Substitutions in a nanobody modelled against the flagellar protein FliT

Target, FliT from Simiduia (possibly a single domain): MSLVPHSQLRLVRIRKALEGALAAQEWDRLRQLDVDLMAALDQASDDPNRHPETLLSELAVIVDLYKDLVLSNELHRQTGGI

Starting nanobody: QVQLQESGGGLVQAGGSLRLSCAASGRTEGLFAMAWFRQTPGKEREFVAAIMWLSGITLYADSVKGRLTISRGNAKNTVSLQMNVLKPDDTAVYYCAAVIIDGNKKTDYWGQGTQVTVSS

Here is the predicted structure of the unmutated complex.
Amino acid sequence: MSLVPHSQLRLVRIRKALEGALAAQEWDRLRQLDVDLMAALDQASDDPNRHPETLLSELAVIVDLYKDLVLSNELHRQTGGI
Amino acid sequence: QVQLQESGGGLVQAGGSLRLSCAASGRTEGLFAMAWFRQTPGKEREFVAAIMWLSGITLYADSVKGRLTISRGNAKNTVSLQMNVLKPDDTAVYYCAAVIIDGNKKTDYWGQGTQVTVSS
């Protein structure tokens, strides 16, 4: 039995899709997922049945995925500069 | 082609504030993220902050969290870095970066950098 509302389950599915798209370098899909994420975060934050702890946990994972995306440029440059 | 123009760097006393700005121009339709990095001589370029352009999610390095704030600027395709309670360790060249996604191609662009110097 799920303890989180459907709005947060949608967020989990988007987070898993972000993981997959990043690993597969599906850049056009990442762009669409970022749009979907904006709406999903608004919906989950406004849900009166939200579970704040698990919501924050999902956001933290998403932030780390986006840091990996931004830092990937730095890693490629480091191979040339160290 | 995307061009990035940084501004707002300079000399400031410790404890002071600066606001950096970066404007993206050219073929910006695929703008996905804008970010700030910094570098001191002899060290690797360090991530500072980023903002995801569509969702608005912000990212910060642990070393700057709570002191530096990234936000969209008032002008189109502009990002700002508000830098508060500056320390001598914040002295660096600050680079703006932009991530463009166009189709299934990710391209990254860098500005020329702006010097921030924090005196004790």

The site is mostly helical, including target W27 to L41 and I62 to S72, with adjoining loop residues such as N73. The nanobody meets it with all three CDRs and part of its framework. All structures and binding outcomes here are computed predictions, and none comes from an assay. Numbering runs sequentially along each chain rather than by an antibody scheme. Substitutions are always in the binder, and each round is compared with the parent sequence, the best design so far.

Round 1. M52S+N104D replaces a CDR2 methionine lying against target Y66 and a CDR3 asparagine hydrogen-bonded to the backbone of target W27 and D28. The pair is predicted to weaken binding. Serine still reaches Y66, but aspartate loses the hydrogen bonds, probably because it cannot donate them and is repelled by D28.

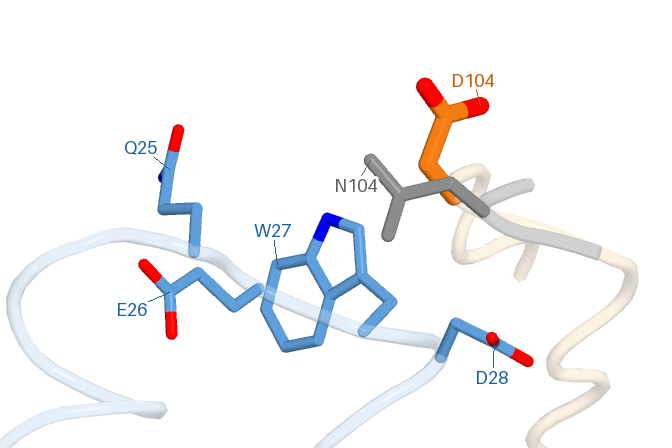
N104D beside target Q25, E26, W27 and D28, with the old side chain gray, the new one orange and target residues blue. Throughout, dashed lines are the polar contacts of just the one model drawn; the text counts only contacts that most of the models share.

Round 2. I57M+I101N changes a CDR2 isoleucine touching target L37, L41 and Y66 and a CDR3 isoleucine touching target W27 and R31. The calculation disfavors it. Methionine trades L37 and L41 for target I62 and V63. Asparagine bonds to the W27 backbone while binder N104 stops doing so, which may cancel any benefit.

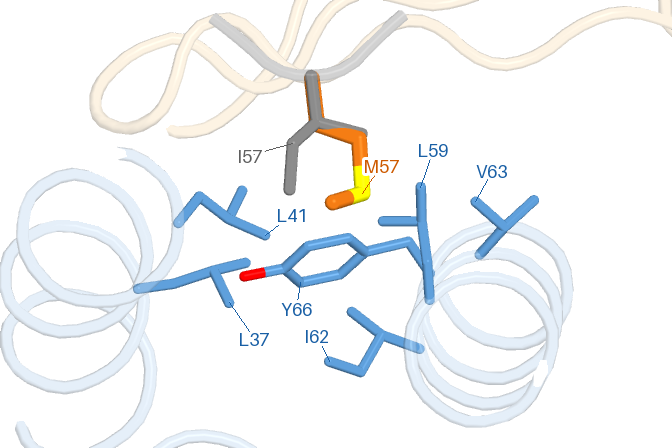
I57M among target L37, L41, I62, V63 and Y66.

Round 3. I57W alone replaces the isoleucine resting on target L37, L41 and Y66. The variant is expected to be a weaker binder. Tryptophan gains target M38 and I62 but leaves L37, and distant binder R45 and W110 lose contacts, suggesting that its bulk disturbs the overall fit.

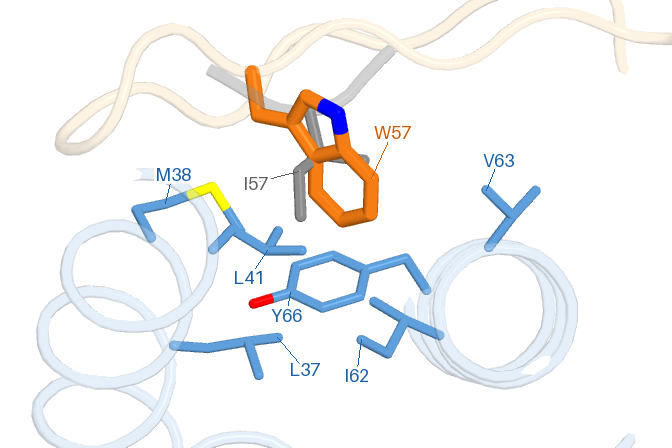
I57W with target L37, M38, L41, I62 and Y66.

Round 4. S55G+I101V alters a CDR2 serine that touches target M38 and hydrogen-bonds to target D34 through backbone and side chain, plus the isoleucine on target W27 and R31. This is computed to be unfavorable. Valine keeps those neighbors, whereas glycine retains only the backbone bond, so the missing hydroxyl is a plausible cause.

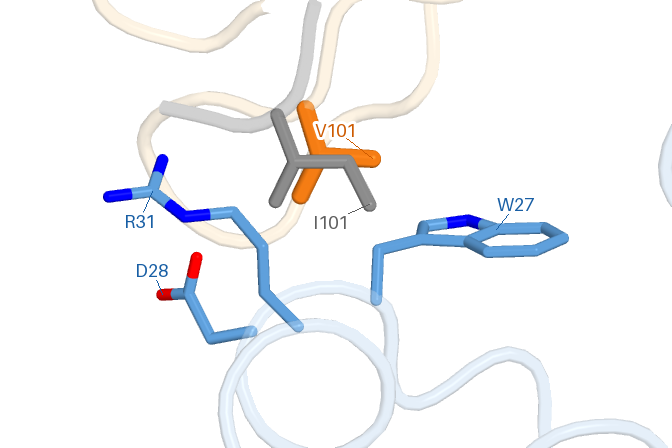
I101V next to target W27, D28 and R31.

Round 5. S55A+G103D replaces the serine bonded to target D34 and a CDR3 glycine whose backbone bonds to that of target D28. Together they are predicted to diminish binding. Alanine lacks the side-chain bond, and aspartate only grazes the like-charged D28; either could be responsible.

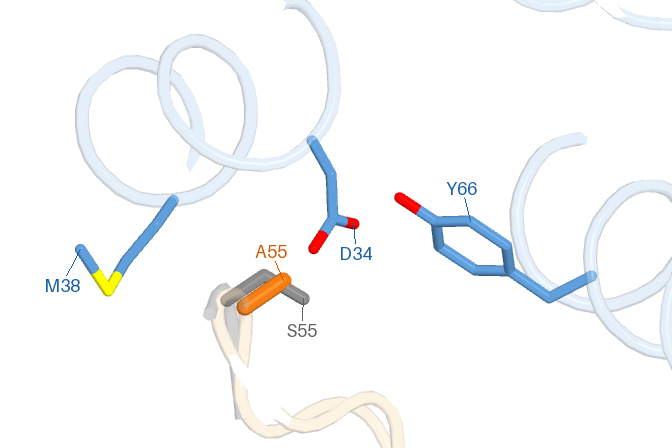
S55A near target D34, M38 and Y66.

Round 6. G103N alone changes the glycine paired with the backbone of target D28. It is predicted to strengthen binding and enters the parent sequence. Asparagine hardly meets D28, but binder N104 gains a backbone hydrogen bond to it. That bond also appeared in round 5, so it is at most a partial explanation.

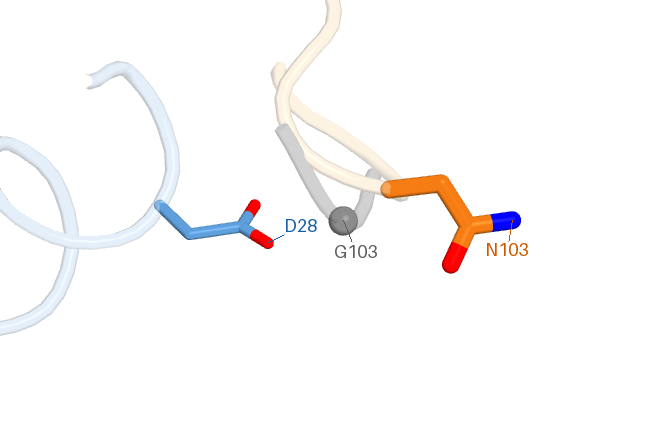
G103N alongside target D28.

Round 7. I101V+K105R shortens the isoleucine on target W27 and R31 and replaces a CDR3 lysine that just brushes W27. The calculation favors the pair, and both are carried forward. Valine adds contact with target D28, while arginine stays peripheral. These small changes do not reveal which substitution helps.

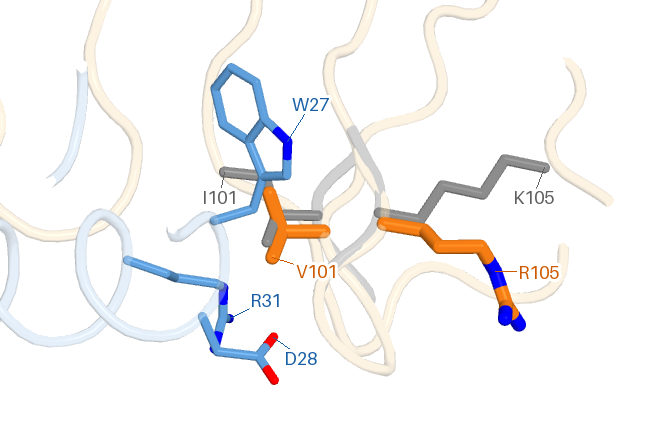
I101V+K105R with target W27, D28 and R31.

Round 8. F32L+K106R replaces a CDR1 phenylalanine against target L30, R31, D34 and L69 and a CDR3 lysine against target W27 and N73. The result is expected to be a stronger binder and becomes the parent sequence. Leucine keeps R31 and L69. Arginine stays on W27 and hydrogen-bonds to target S72 and the backbone of L69 and V70. Its guanidinium group may suit this helix end, although neither substitution is tested alone.

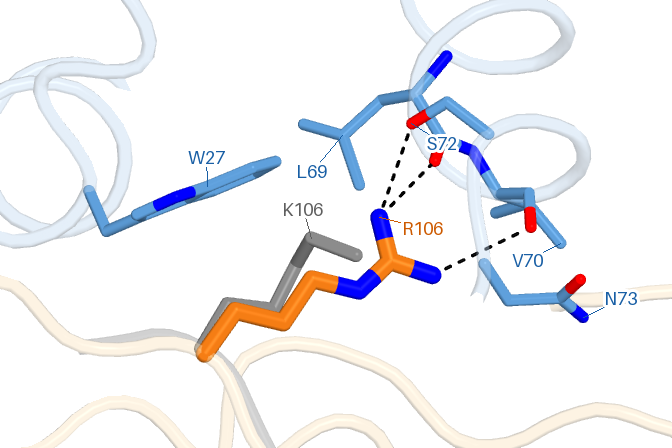
K106R with target W27, L69, V70, S72 and N73.

Round 9. S55I+D108A removes the serine bonded to target D34 and a CDR3 aspartate touching target N73. The combination is predicted to weaken binding sharply. Isoleucine lies against target L37, M38 and L41 without bonding to D34, and alanine contacts target L75 instead of N73. Hydrophobic contact apparently cannot replace the lost polar anchor.

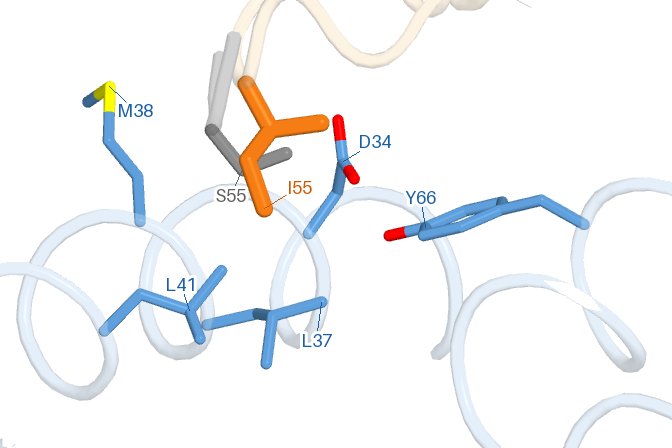
I55, from S55I, with target D34, L37, M38 and L41.

Round 10. I57L swaps the isoleucine on target L37, L41 and Y66 for its isomer. Predicted binding is essentially unchanged, and the parent sequence stays. Leucine keeps Y66 and turns toward target L59 and V63, suggesting that a branched side chain of this size can fit in more than one way.

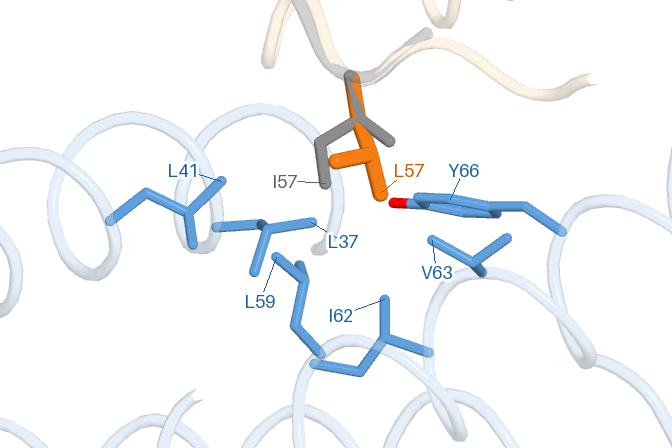
I57L amid target L37, L41, L59, V63 and Y66.

Round 11. N103R replaces the asparagine at the edge of target D28. The calculation is indifferent, so asparagine is retained. Arginine is equally remote from D28 and forms no salt bridge, which may be why its charge adds nothing.

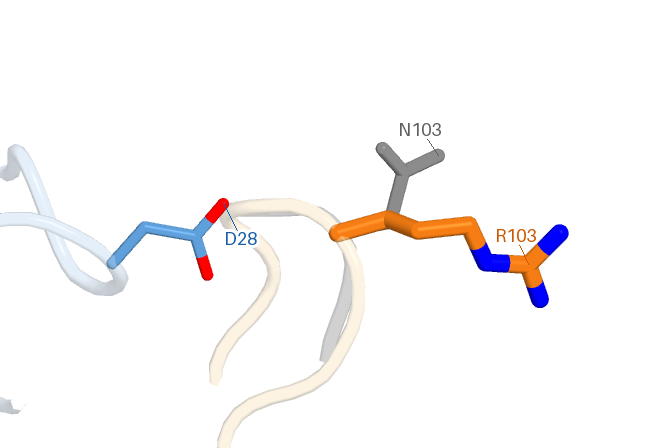
N103R near target D28.

Round 12. S55Y+R106L replaces the serine bonded to target D34 and the arginine bonded to target L69, V70 and S72. This is computed to be highly unfavorable. No reliable pose emerges, so new contacts cannot be assigned; removing polar anchors from two loops at once is a possible cause.

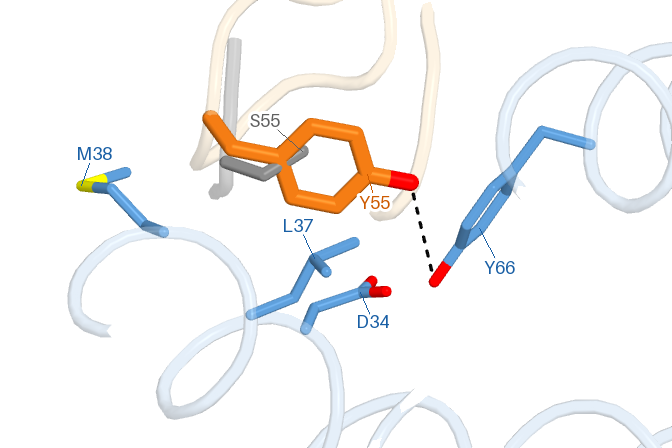
S55Y with target D34, L37, M38 and Y66.

Round 13. G30M+S55W changes a CDR1 glycine whose backbone bonds to target R31, along with the serine on target D34. The variant is expected to be a much weaker binder. Methionine preserves the R31 bond. Tryptophan spreads over target L37, M38, L41 and Y66, but neither it nor binder L54 bonds to D34, suggesting that the ring pushes CDR2 out of place.

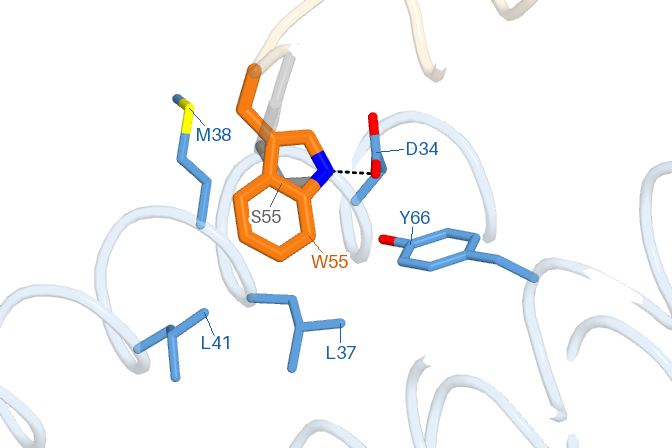
S55W beside target D34, L37, M38, L41 and Y66.

Round 14. M52Q+N103Y replaces the methionine against target D34 and Y66 and the asparagine skirting target D28. The pair is disfavored by the calculation. Glutamine keeps only Y66, and tyrosine remains marginal. As in round 1, a polar residue at position 52 may be a poor partner for the aromatic ring.

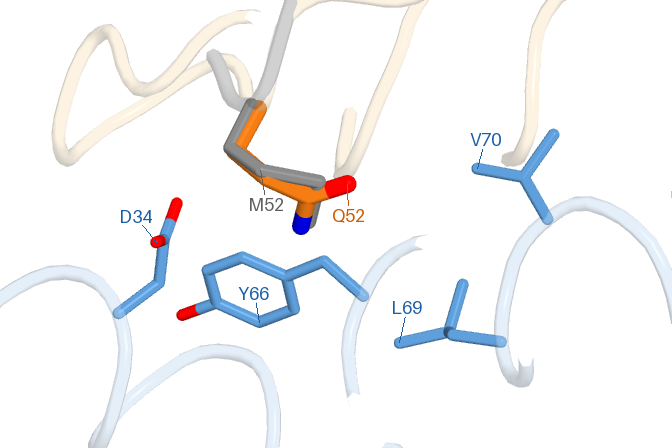
M52Q with target D34, Y66, L69 and V70.

Round 15. L32K replaces the leucine nestled against target R31 and L69. It is predicted to diminish binding greatly. The nanobody adopts a different pose, in which lysine merely grazes target L71. A positive charge is probably hard to bury between arginine and leucine.

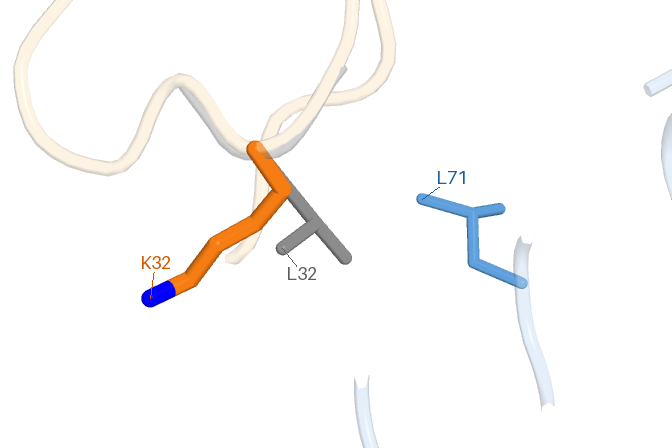
L32K near target L71, with the old binder laid onto the new pose.

Round 16. L54N changes a CDR2 leucine that touches target R31, D34 and V35 and bonds to D34 through its backbone. The change is computed to be neutral and is not kept. Asparagine gives up R31 but adds a side-chain hydrogen bond to D34, perhaps an even exchange.

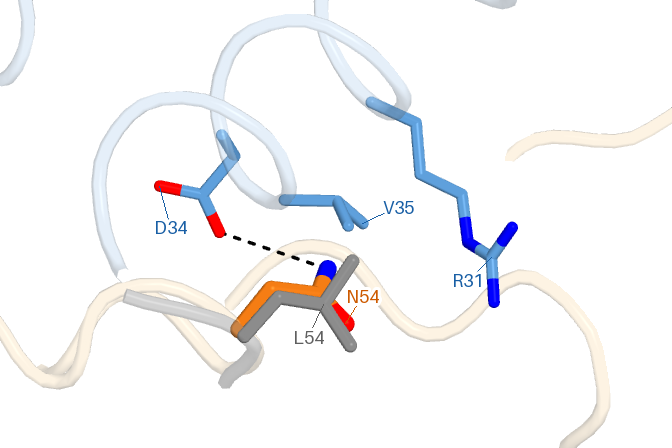
L54N with target R31, D34 and V35.

Round 17. L54R+R106H replaces that leucine on target R31, D34 and V35 and the arginine bonded to target L69, V70 and S72. Weaker binding is predicted. The new arginine holds D34 and V35 but not R31. Histidine retains only target W27, likely being too short to make the former hydrogen bonds.

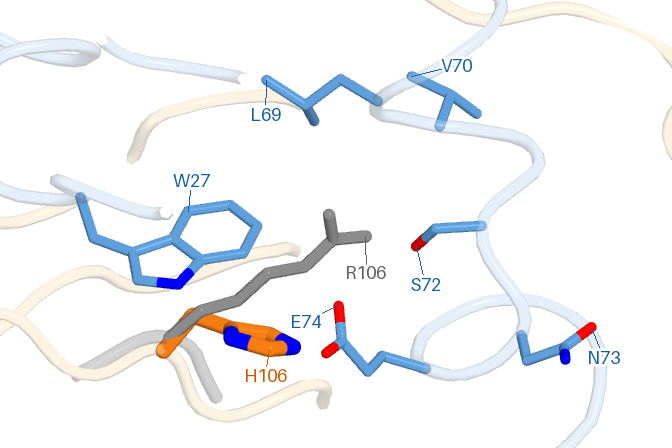
R106H with target W27, L69, V70, S72 and N73.

Round 18. E29D+T107R alters a CDR1 glutamate whose backbone bonds to target R31 and a CDR3 threonine with no lasting target contact. The calculation shows no clear preference, leaving the parent sequence in place. The backbone bond survives and arginine finds no steady partner, so these side chains seem to matter little.

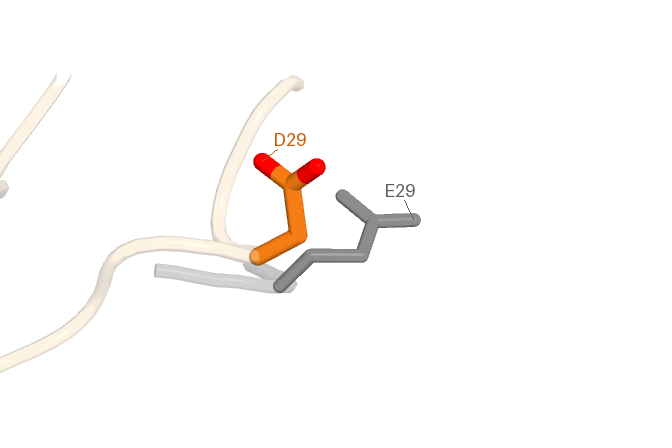
E29D, with no target residue close enough to be drawn.

Round 19. L32R+L54I replaces the leucine on target R31 and L69 and the leucine on target R31, D34 and V35. The pair is strongly disfavored by the calculation. The pose shifts: arginine forms a salt bridge with target D68, isoleucine disengages, and binder S55 loses its bonds to D34. Round 15 points to the charge at position 32 as a likely cause.

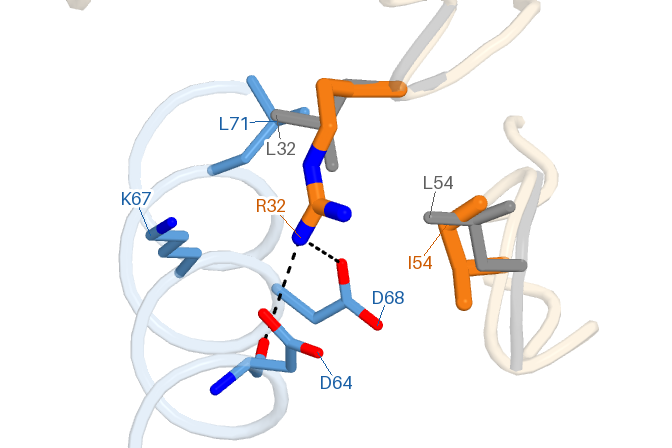
L32R+L54I with target D64, K67, D68 and L71, the old binder laid onto the new pose.

The best design is the parent sequence from round 8, carrying F32L+I101V+G103N+K105R+K106R. Its interface is modelled with confidence, and it is expected to be a much stronger binder than the starting nanobody.

Final sequence: QVQLQESGGGLVQAGGSLRLSCAASGRTEGLLAMAWFRQTPGKEREFVAAIMWLSGITLYADSVKGRLTISRGNAKNTVSLQMNVLKPDDTAVYYCAAVIVDNNRRTDYWGQGTQVTVSS

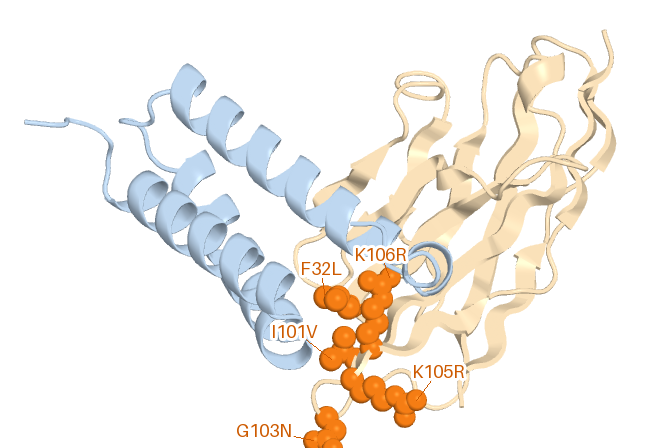
The final complex, with the target pale blue, the binder pale orange and side chains that differ from the start as orange spheres.

The predictions favor a binder that combines moderately sized hydrophobic side chains with well-placed hydrogen-bond donors. Binder position 32 suits leucine against target R31 and L69, position 52 methionine on target Y66, position 57 isoleucine or leucine beside it, and position 101 valine on target W27. Binder S55 bonds to target D34, N104 to the backbone of target W27 and D28, and R106 to the helix end at target L69, V70 and S72. Every replacement of S55, N104 or R106 fares worse, though always alongside another substitution. Asparagine at binder position 103 is favored over glycine, with arginine comparable, and position 54 accepts leucine or asparagine.

The CDR1 backbone on target R31 and framework F37 and F47 on target V70 and L71 complete the modelled grip. The calculations argue against positive charge at binder position 32, tryptophan at 57 and bulky residues at 55, and more tentatively against polar residues at 52 and acidic ones near target D28.